# Side-chain changes in a minibinder against bacterial dihydrofolate reductase

The starting design was a helical minibinder of 63 residues, and its target was a bacterial dihydrofolate reductase. How it sat on the enzyme was uncertain, since modelling gave it no dependable position. All structures and outcomes here were computed from predicted interfaces, not measured.

Target sequence: MAEPAPRPRPLALIAAVGRGGVIGRSDGHFGLPWHLPEDLAHFKRLTKGHAILMGRRTHEAIGRPLPKRRNIVLTRDPAARFEGCEVAHDLDAALALCADDPLPFVIGGANVYAQALERCTVLYLTEVDREAAGDVRFPAFDREAFQEVERRAGETEGVTFVTLRRRGADGELREG

Starting binder: MLTEEEFKKMSYEELKKLFEKMPPKQREARGNGDNLTREQLFDIVIKYYIFQQYVVDPDYKNQ

Here is the predicted structure of the unmutated complex.
């Protein structure tokens, strides 16, 4: 029995994912196990002008609010404050804060990705074909709910930019 | 604006100065981490400053 695809509000997710699904470390080190200027430029180009939704650890890893973007930090700590950022205590509250944004972006980490994935209408995944020391992994998700609409090799060796769109999110996407 | 090649040429002391200029919470994520090897210090510093240059700095030019 095929259920009709839901028509969720546009919501993007952006992530760089290494071999084995690695996206980072839990041991207090800043950021990803790599430094990829091409992927950072890709991230900036896509997210600039939009709300960015992130967990507390991701905000702390970045170290300051990202300019030209509305920074929303998801945390259950009712007393938490982050200079230059708004705070939301669940995903619904975060989405309400940016209701006027045509495409807000979930930028990490793993817990926020896991909470948001079933609502995302587009995934911007950078596949990084590199072995990486890290224990934090991109969450499992139903890849069959998405259609791969773009796959483009980067100029950086081992980097591939992939775009997945949720089936039916734009009023019945064509097969591809 | 610093390239990856320029970071690779930095001395331990130059990397340590950049580390010390990072926000305290970034530095405190290492605990009492002044026992960092050059490789650990380089890894922390390049990832932080490359990210700042490409993503945070409003005057930084991307491709």
């Amino acid at each position: 029995m095929a259920e009709p695809a839901p028509r969720p509000r546009p919501l993007a997710l952006i992530a760089a994912v290494g071999r084995g699904g690695v996206i980072g470390r839990s041991d207090g080190h800043f950021g990803l196990p790599w430094h990829l200027p091409e992927d950072l430029a890709h991230f900036k180009r896509l997210t600039k002008g939009h709300a960015i939704l992130m967990g507390r650890r991701t905000h702390e890893a970045i170290g300051r609010p990202l300019p030209k973007r509305r920074n929303i930090v998801l945390t259950r700590d009712p007393a938490a404050r982050f200079e230059g950022c708004e705070v939301a205590h669940d995903l619904d509250a975060a989405l309400a804060l940016c209701a006027d944004d045509p495409l807000p972006f979930v930028i990490g980490g793993a817990n926020v990705y896991a909470q948001a994935l079933e609502r995302c209408t587009v995934l911007y995944l950078t596949e990084v074909d590199r072995e990486a020391a890290g224990d934090v992994r991109f969450p499992a998700f139903d890849r069959e709910a998405f259609q791969e609409v773009e796959r483009r090799a980067g100029e950086t060796e081992g980097v591939t930019f992939v775009t997945l769109r949720r089936r039916g999110a734009d009023g019945e996407l064509r097969e591809g | 604006m610093l390239t990856e090649e320029e970071f690779k040429k930095m001395s331990y002391e130059e990397l340590k100065k950049l580390f010390e200029k990072m926000p305290p919470k970034q530095r405190e994520a290492r605990g009492n981490g002044d026992n960092l090897t050059r490789e650990q210090l380089f890894d922390i510093v390049i990832k932080y400053y490359i990210f700042q240059q490409y993503v945070v700095d409003p005057d930084y030019k991307n491709q």

Each round altered the parent sequence, meaning the best design so far. Changes were carried forward only when they improved on it.

## Round 1: Glu4Phe, Phe51Tyr and Val55Ser

The binder received phenylalanine in place of Glu4 in its first helix, with tyrosine in place of Phe51 and serine in place of Val55 in its fourth. None had established contacts. The predicted change in binding was a decrease. The variant also lacked a dependable position, leaving the cause unclear.

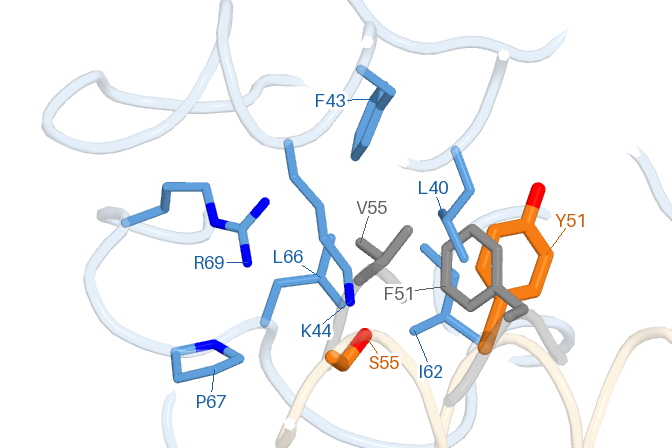
Phe51Tyr and Val55Ser near target Leu40, Phe43 and Leu66, with old side chains gray, new ones orange and target residues blue. These views use one predicted model apiece and draw its polar contacts as dashes; the discussion ignores those that don't recur across predictions.

## Round 2: Glu4Ala, Phe51Tyr and Tyr54Leu

Alanine in place of Glu4, tyrosine in place of Phe51 and leucine in place of Tyr54 altered three binder positions without known partners. According to the model, they likely diminished binding. Placement remained uncertain, and no single change could be blamed.

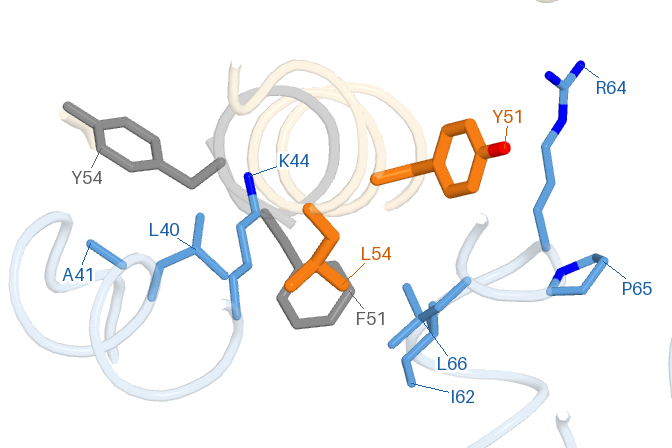
Tyr54Leu and Phe51Tyr near target Leu40, Ala41 and Leu66.

## Round 3: Phe51Leu and Asn62Asp

The binder took leucine in place of Phe51 and, in its tail, aspartate in place of Asn62, neither having assignable contacts. Relative to the parent sequence, this was predicted to be a poorer binder. It had lost a ring and gained a charge, but no reliable structure showed which mattered.

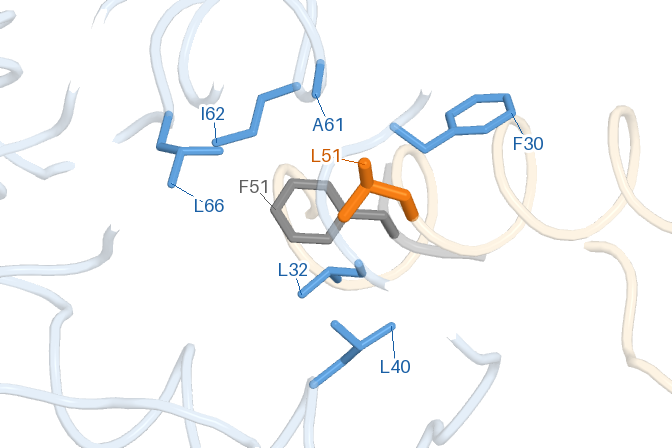
Phe51Leu near target Leu32, Leu40, Ile62 and Leu66.

## Round 4: Arg30His, Gln52Trp and Val55Tyr

Histidine in place of Arg30 in the binder's third helix accompanied tryptophan in place of Gln52 and tyrosine in place of Val55. Their earlier contacts were unknown. Put simply, the variant was expected to stick less tightly. Its position was too doubtful to explain why.

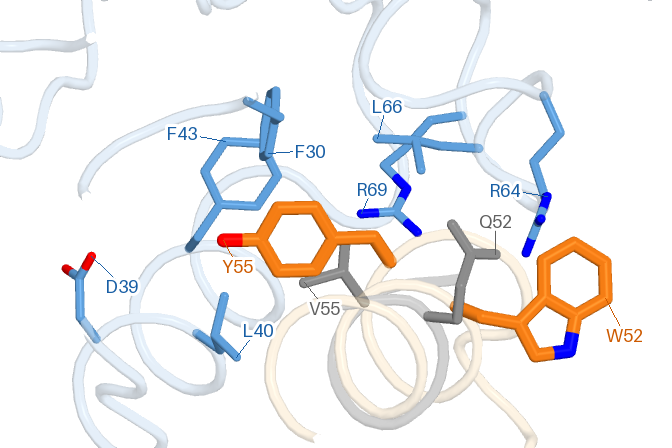
Val55Tyr and Gln52Trp near target Phe43, Arg64 and Leu66.

## Round 5: Ile44Arg and Ile50Leu

The binder's fourth helix received arginine in place of Ile44 and leucine in place of Ile50, again without defined partners. Computed binding showed essentially no change. The variant found no settled position either, and the parent sequence stayed.

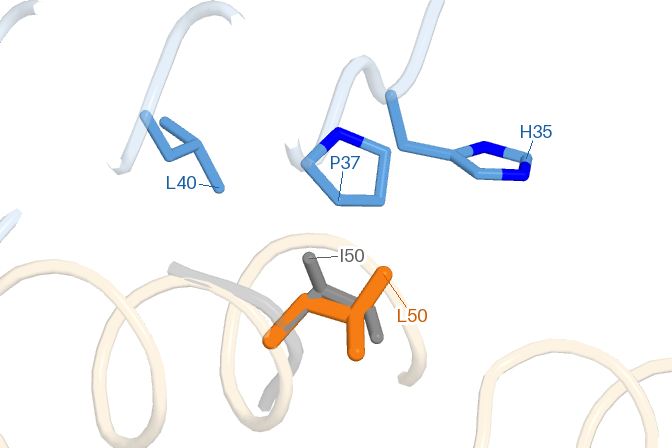
Ile50Leu near target His35, Pro37 and Leu40.

## Round 6: Ile46Glu and Lys47Arg

Glutamate in place of Ile46 and arginine in place of Lys47 altered two binder neighbours whose contacts were unresolved. The model suggested that the pair likely weakened binding. No trustworthy interface emerged to account for it.

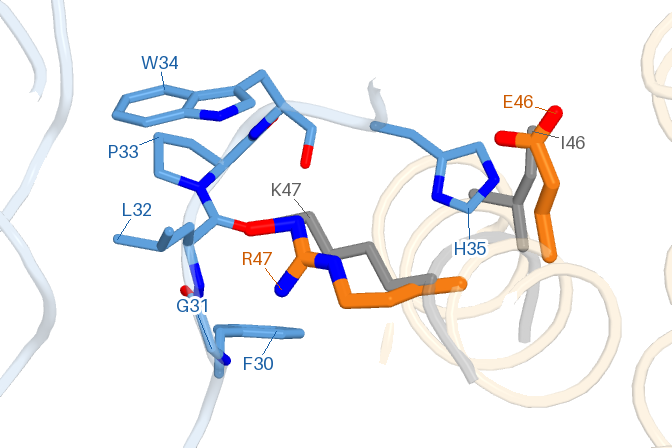
Lys47Arg and Ile46Glu near target Pro33, Trp34 and His35.

## Round 7: Tyr54Val and Pro58Ile

The binder took valine in place of Tyr54 and, in the loop after the fourth helix, isoleucine in place of Pro58. Neither had established contacts. Against the parent sequence, this was predicted to be a far better binder, and both changes were carried forward.

The binder now had a credible position. Val54 lay against Leu40 and Ala41 on a target helix, with its backbone hydrogen-bonded to target Lys44, while Ile58 rested on target Arg64. A compact side chain may have fitted that helix better than tyrosine, and removing proline may have freed the loop, but their contributions could not be separated.

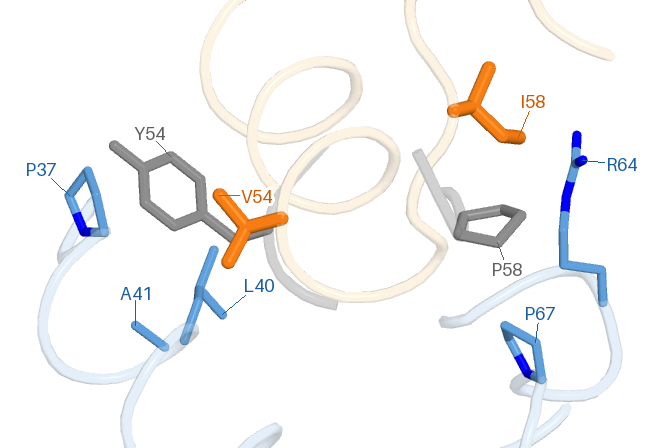
Tyr54Val and Pro58Ile with target Leu40, Ala41 and Arg64.

## Round 8: Asp43Asn

Asparagine in place of Asp43 removed a charge from the binder's fourth helix, at a residue with no consistent target contact. In short, the variant was expected to stick far less tightly. Its placement became uncertain. Direct contacts did not explain this, although the aspartate may have supported the binder's own fold.

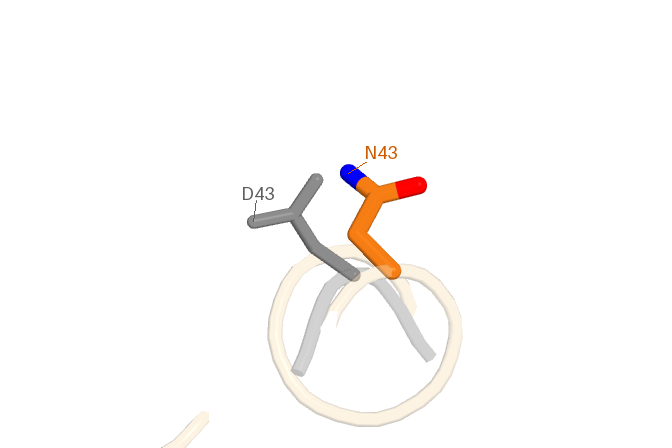
Asp43Asn laid onto the earlier design's pose, with no target residue close enough to draw.

## Round 9: Val54Ile

Isoleucine in place of Val54 added one carbon where the binder met target Leu40, Ala41 and Lys44. The predicted change in binding was an increase, and isoleucine joined the parent sequence. It kept the earlier contacts and also reached target Pro37. The longer branch probably covered more of this nonpolar patch without disturbing the backbone hydrogen bond.

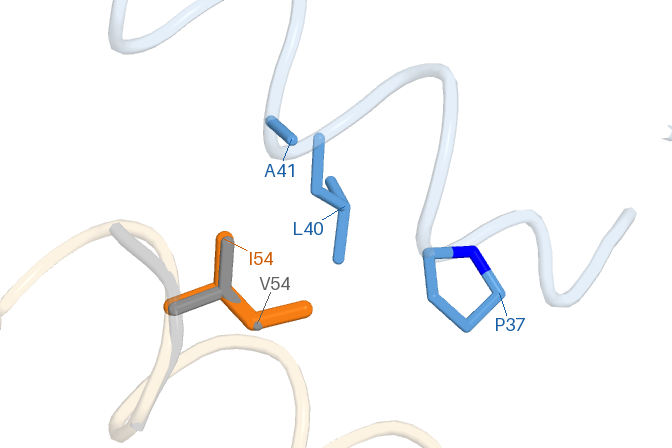
Val54Ile with target Pro37, Leu40 and Ala41.

## Round 10: Ile46Asn, Ile54Asp and Val55Trp

The binder received asparagine in place of Ile46, aspartate in place of Ile54 and tryptophan in place of Val55. Ile46 had touched target His35, and Ile54 had covered the Pro37 patch. Val55 had nestled among target Leu40, Phe43 and Leu66, its backbone bonded to Arg69.

By the model's account, binding was likely much diminished. The binder lost its defined position. Burying a charge on a nonpolar patch and crowding valine's site with a large ring were both plausible causes.

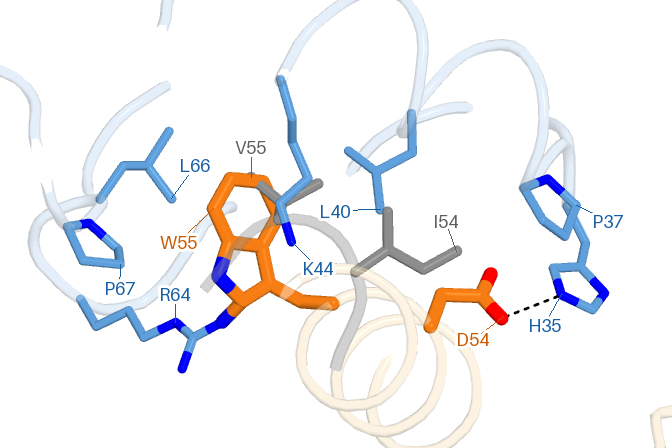
Val55Trp and Ile54Asp near target Pro37, Leu40 and Leu66.

## Round 11: Gln52Trp

Tryptophan in place of Gln52 removed a binder amide that had hydrogen-bonded to target Arg64 and the backbone of target Ile62. Compared with the parent sequence, this was a far poorer binder in the prediction.

The ring lay against target Ile62, Arg64 and Leu66, and binder Phe51 gained contact with Leu66. However, both amide bonds vanished, as did bonds from binder Ala29 and Arg30 to the target's His29–Phe30 loop. Added nonpolar contact apparently could not replace well-aimed hydrogen bonds.

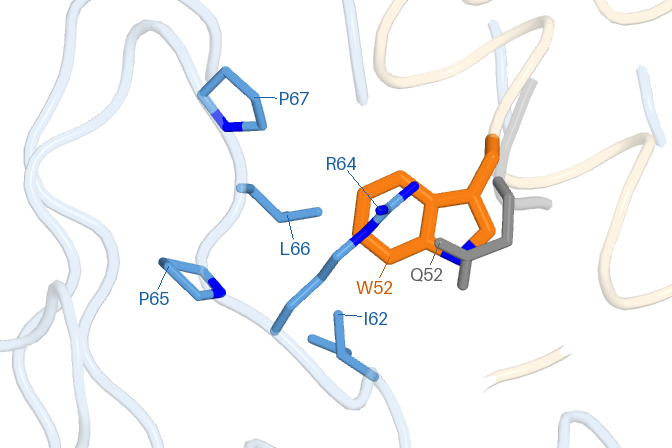
Gln52Trp with target Ile62, Arg64 and Leu66.

## Round 12: Val55Leu and Asp57Ala

The binder took leucine in place of Val55, which had sat among target Leu40, Phe43 and Leu66, and alanine in place of Asp57, which had formed a salt bridge with target Lys44. Put plainly, it was expected to hold on much less tightly. No reliable placement survived. The lost charge pair, leucine's different shape or both could have been responsible.

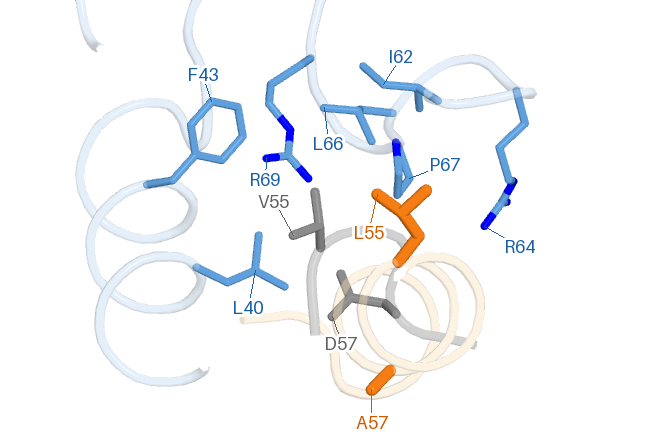
Val55Leu and Asp57Ala near target Leu40, Phe43 and Leu66.

## Round 13: Gln26Leu

Leucine in place of Gln26 altered the binder's third helix, where glutamine had touched target Phe30 and hydrogen-bonded to the backbone of target Glu60 and Ala61. Computed binding showed a decrease.

Leucine touched only Ala61. Although binder Lys47 gained contact with target Pro33, the bonds from binder Ala29 and Arg30 to the target loop disappeared. Glutamine's amide had probably helped hold this helix in position.

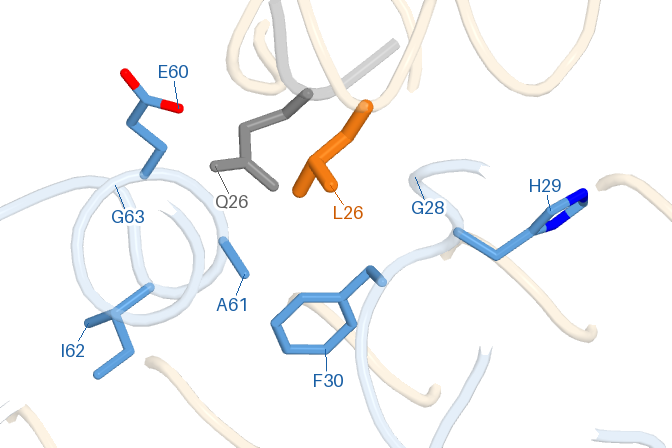
Gln26Leu with target Phe30, Glu60 and Ala61.

## Round 14: Lys47Gln

Glutamine in place of Lys47 shortened and neutralized a binder side chain that had lain along target Trp34 and His35 and hydrogen-bonded to the backbone of target Leu32. The model indicated that this likely weakened binding greatly.

Glutamine bonded to the backbone of target Leu32 and Trp34 and touched Phe30, but no longer lay along Trp34 and His35. Binder Gln52 also lost its bond to target Ile62. Lysine's long hydrocarbon stem and charged tip apparently suited this loop better.

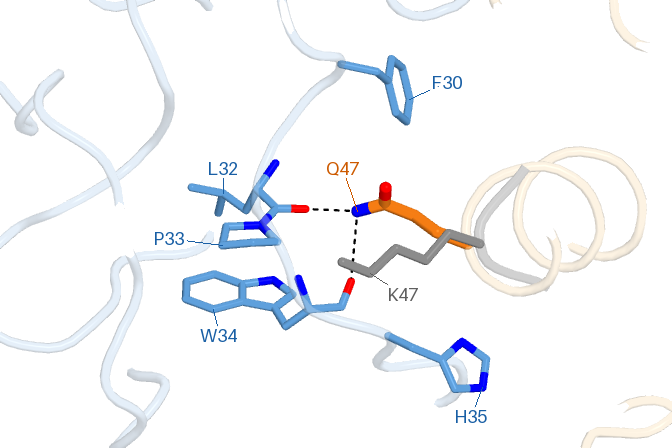
Lys47Gln with target Leu32, Trp34 and His35.

## Round 15: Gln26Leu, Arg30Tyr and Ile54Val

The binder received leucine in place of Gln26, tyrosine in place of Arg30 and valine in place of Ile54. Gln26 and Arg30 had both touched target Phe30 and bonded to the backbone of target Ala61, among other links, while Ile54 had covered target Pro37, Leu40 and Ala41. Relative to the parent sequence, the variant was modelled as a poorer binder.

Leu26 touched target His29, Phe30 and Ala61, and Tyr30 met His29 and bonded to the Phe30 backbone. Both Ala61 hydrogen bonds were gone, and of the three residues in its patch Val54 touched only Leu40. Earlier single changes had favored Gln26 and Ile54, so tyrosine's own effect remained unknown.

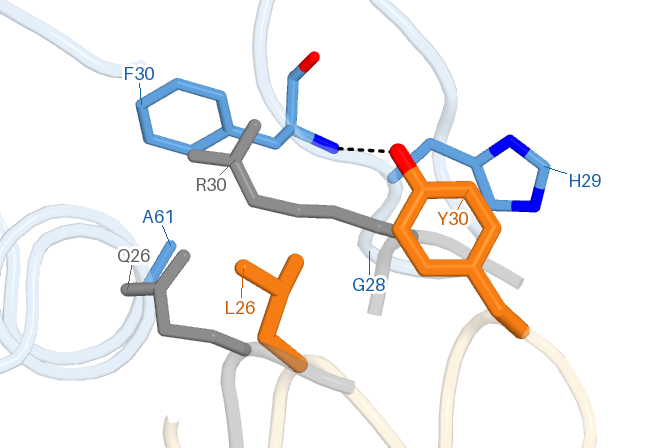
Gln26Leu and Arg30Tyr with target His29, Phe30 and Ala61, the old binder laid onto the new pose.

## Round 16: Lys25Ile, Ile50Ser and Val56Gly

The binder took isoleucine in place of Lys25, serine in place of Ile50 and glycine in place of Val56. Lys25 had only grazed target Phe30. Ile50 had rested on target His35 and Pro37, and Val56 on target Arg64 and Pro67. Simply put, the variant was expected to stick more tightly, and all three changes were carried forward.

Ile25 fitted against target Phe30, Arg57, Glu60 and Ala61. Ser50 just brushed target His35 and Leu40, while the Gly56 backbone hydrogen-bonded to target Arg64. Binder Pro23 gained contact with target Gly63, and binder Ala29 shifted from target Phe30 to Gly28. The new packing and backbone bond may have outweighed the lost contacts, though no change was tested alone.

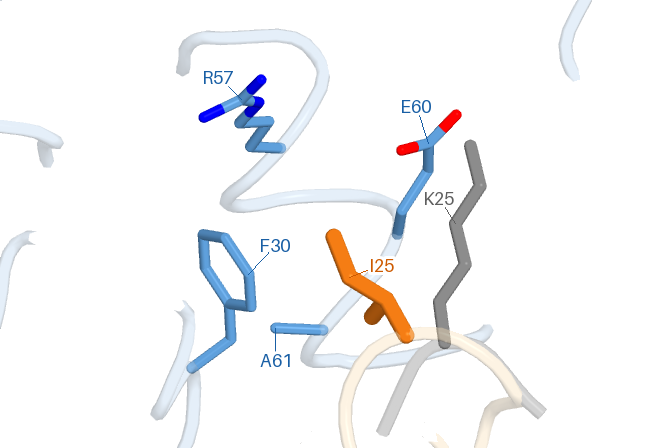
Lys25Ile with target Phe30, Arg57, Glu60 and Ala61, the old binder laid onto the new pose.

## Round 17: Arg30Tyr, Ile46Val and Gln52Leu

The binder received tyrosine in place of Arg30, valine in place of Ile46 and leucine in place of Gln52. These had respectively touched target His29, touched His35 and hydrogen-bonded to the Ile62 backbone. The predicted change in binding was a decrease.

Tyr30 and Val46 kept the same partners, but Leu52 leaned on target Arg64 and made no hydrogen bond. Binder Gln26 lost contact with target Phe30, and binder Asp57 with target Pro67. As in round 11, losing the amide at position 52 was a plausible cause, though here it was not isolated.

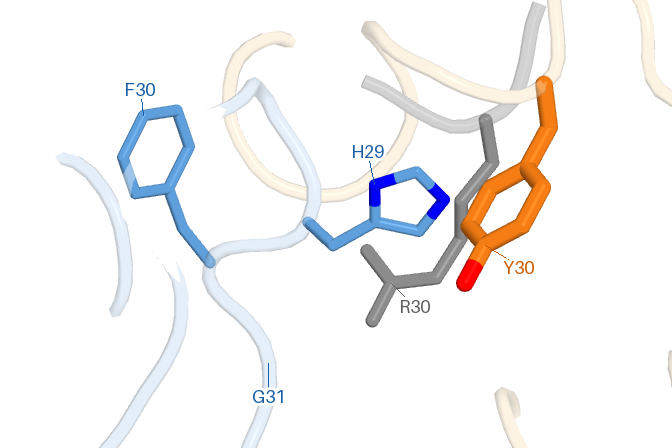
Arg30Tyr with target His29, Phe30 and Gly31.

## The final design and what the target favored

The best design came from round 16. It carried Ile25, Ser50, Ile54, Gly56 and Ile58, had a confidently modelled interface and was predicted to bind far better than the start.

Final binder: MLTEEEFKKMSYEELKKLFEKMPPIQREARGNGDNLTREQLFDIVIKYYSFQQIVGDIDYKNQ

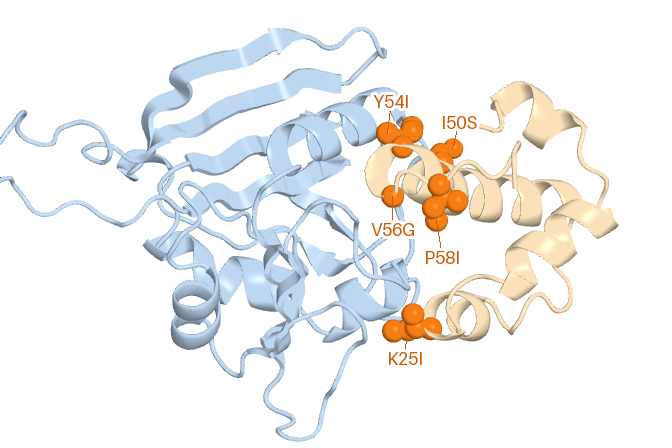
The final complex, with the target pale blue, the binder pale orange and side chains that differ from the start as orange spheres.

The predictions favored a nonpolar core on the binder's fourth helix. Phe51 met target Leu32, Leu40, Ile62 and Leu66, and Val55 sat among Leu40, Phe43 and Leu66. At position 54, isoleucine covered the target's Pro37 patch better than valine. On either side, binder Ile25 lay against target Phe30 and Ala61, and Ile58 against Arg64, although each arrived with other changes.

Around that core, the predictions favored polar side chains able to reach the target's backbone: Gln26 to Ala61, Lys47 to Pro33, and Tyr48 and Gln52 to Ile62. Binder Asp57 paired with target Lys44, and the binder's backbone at positions 54 to 56 bonded to target Lys44, Arg69 and Arg64.

The clearest changes to avoid were trading either glutamine for a nonpolar residue, replacing Lys47 with glutamine, and neutralizing Asp43 despite its lack of steady target contact. Combined changes also cautioned, less decisively, against a charge at position 54, larger residues at 55 and removal of the Asp57 salt bridge.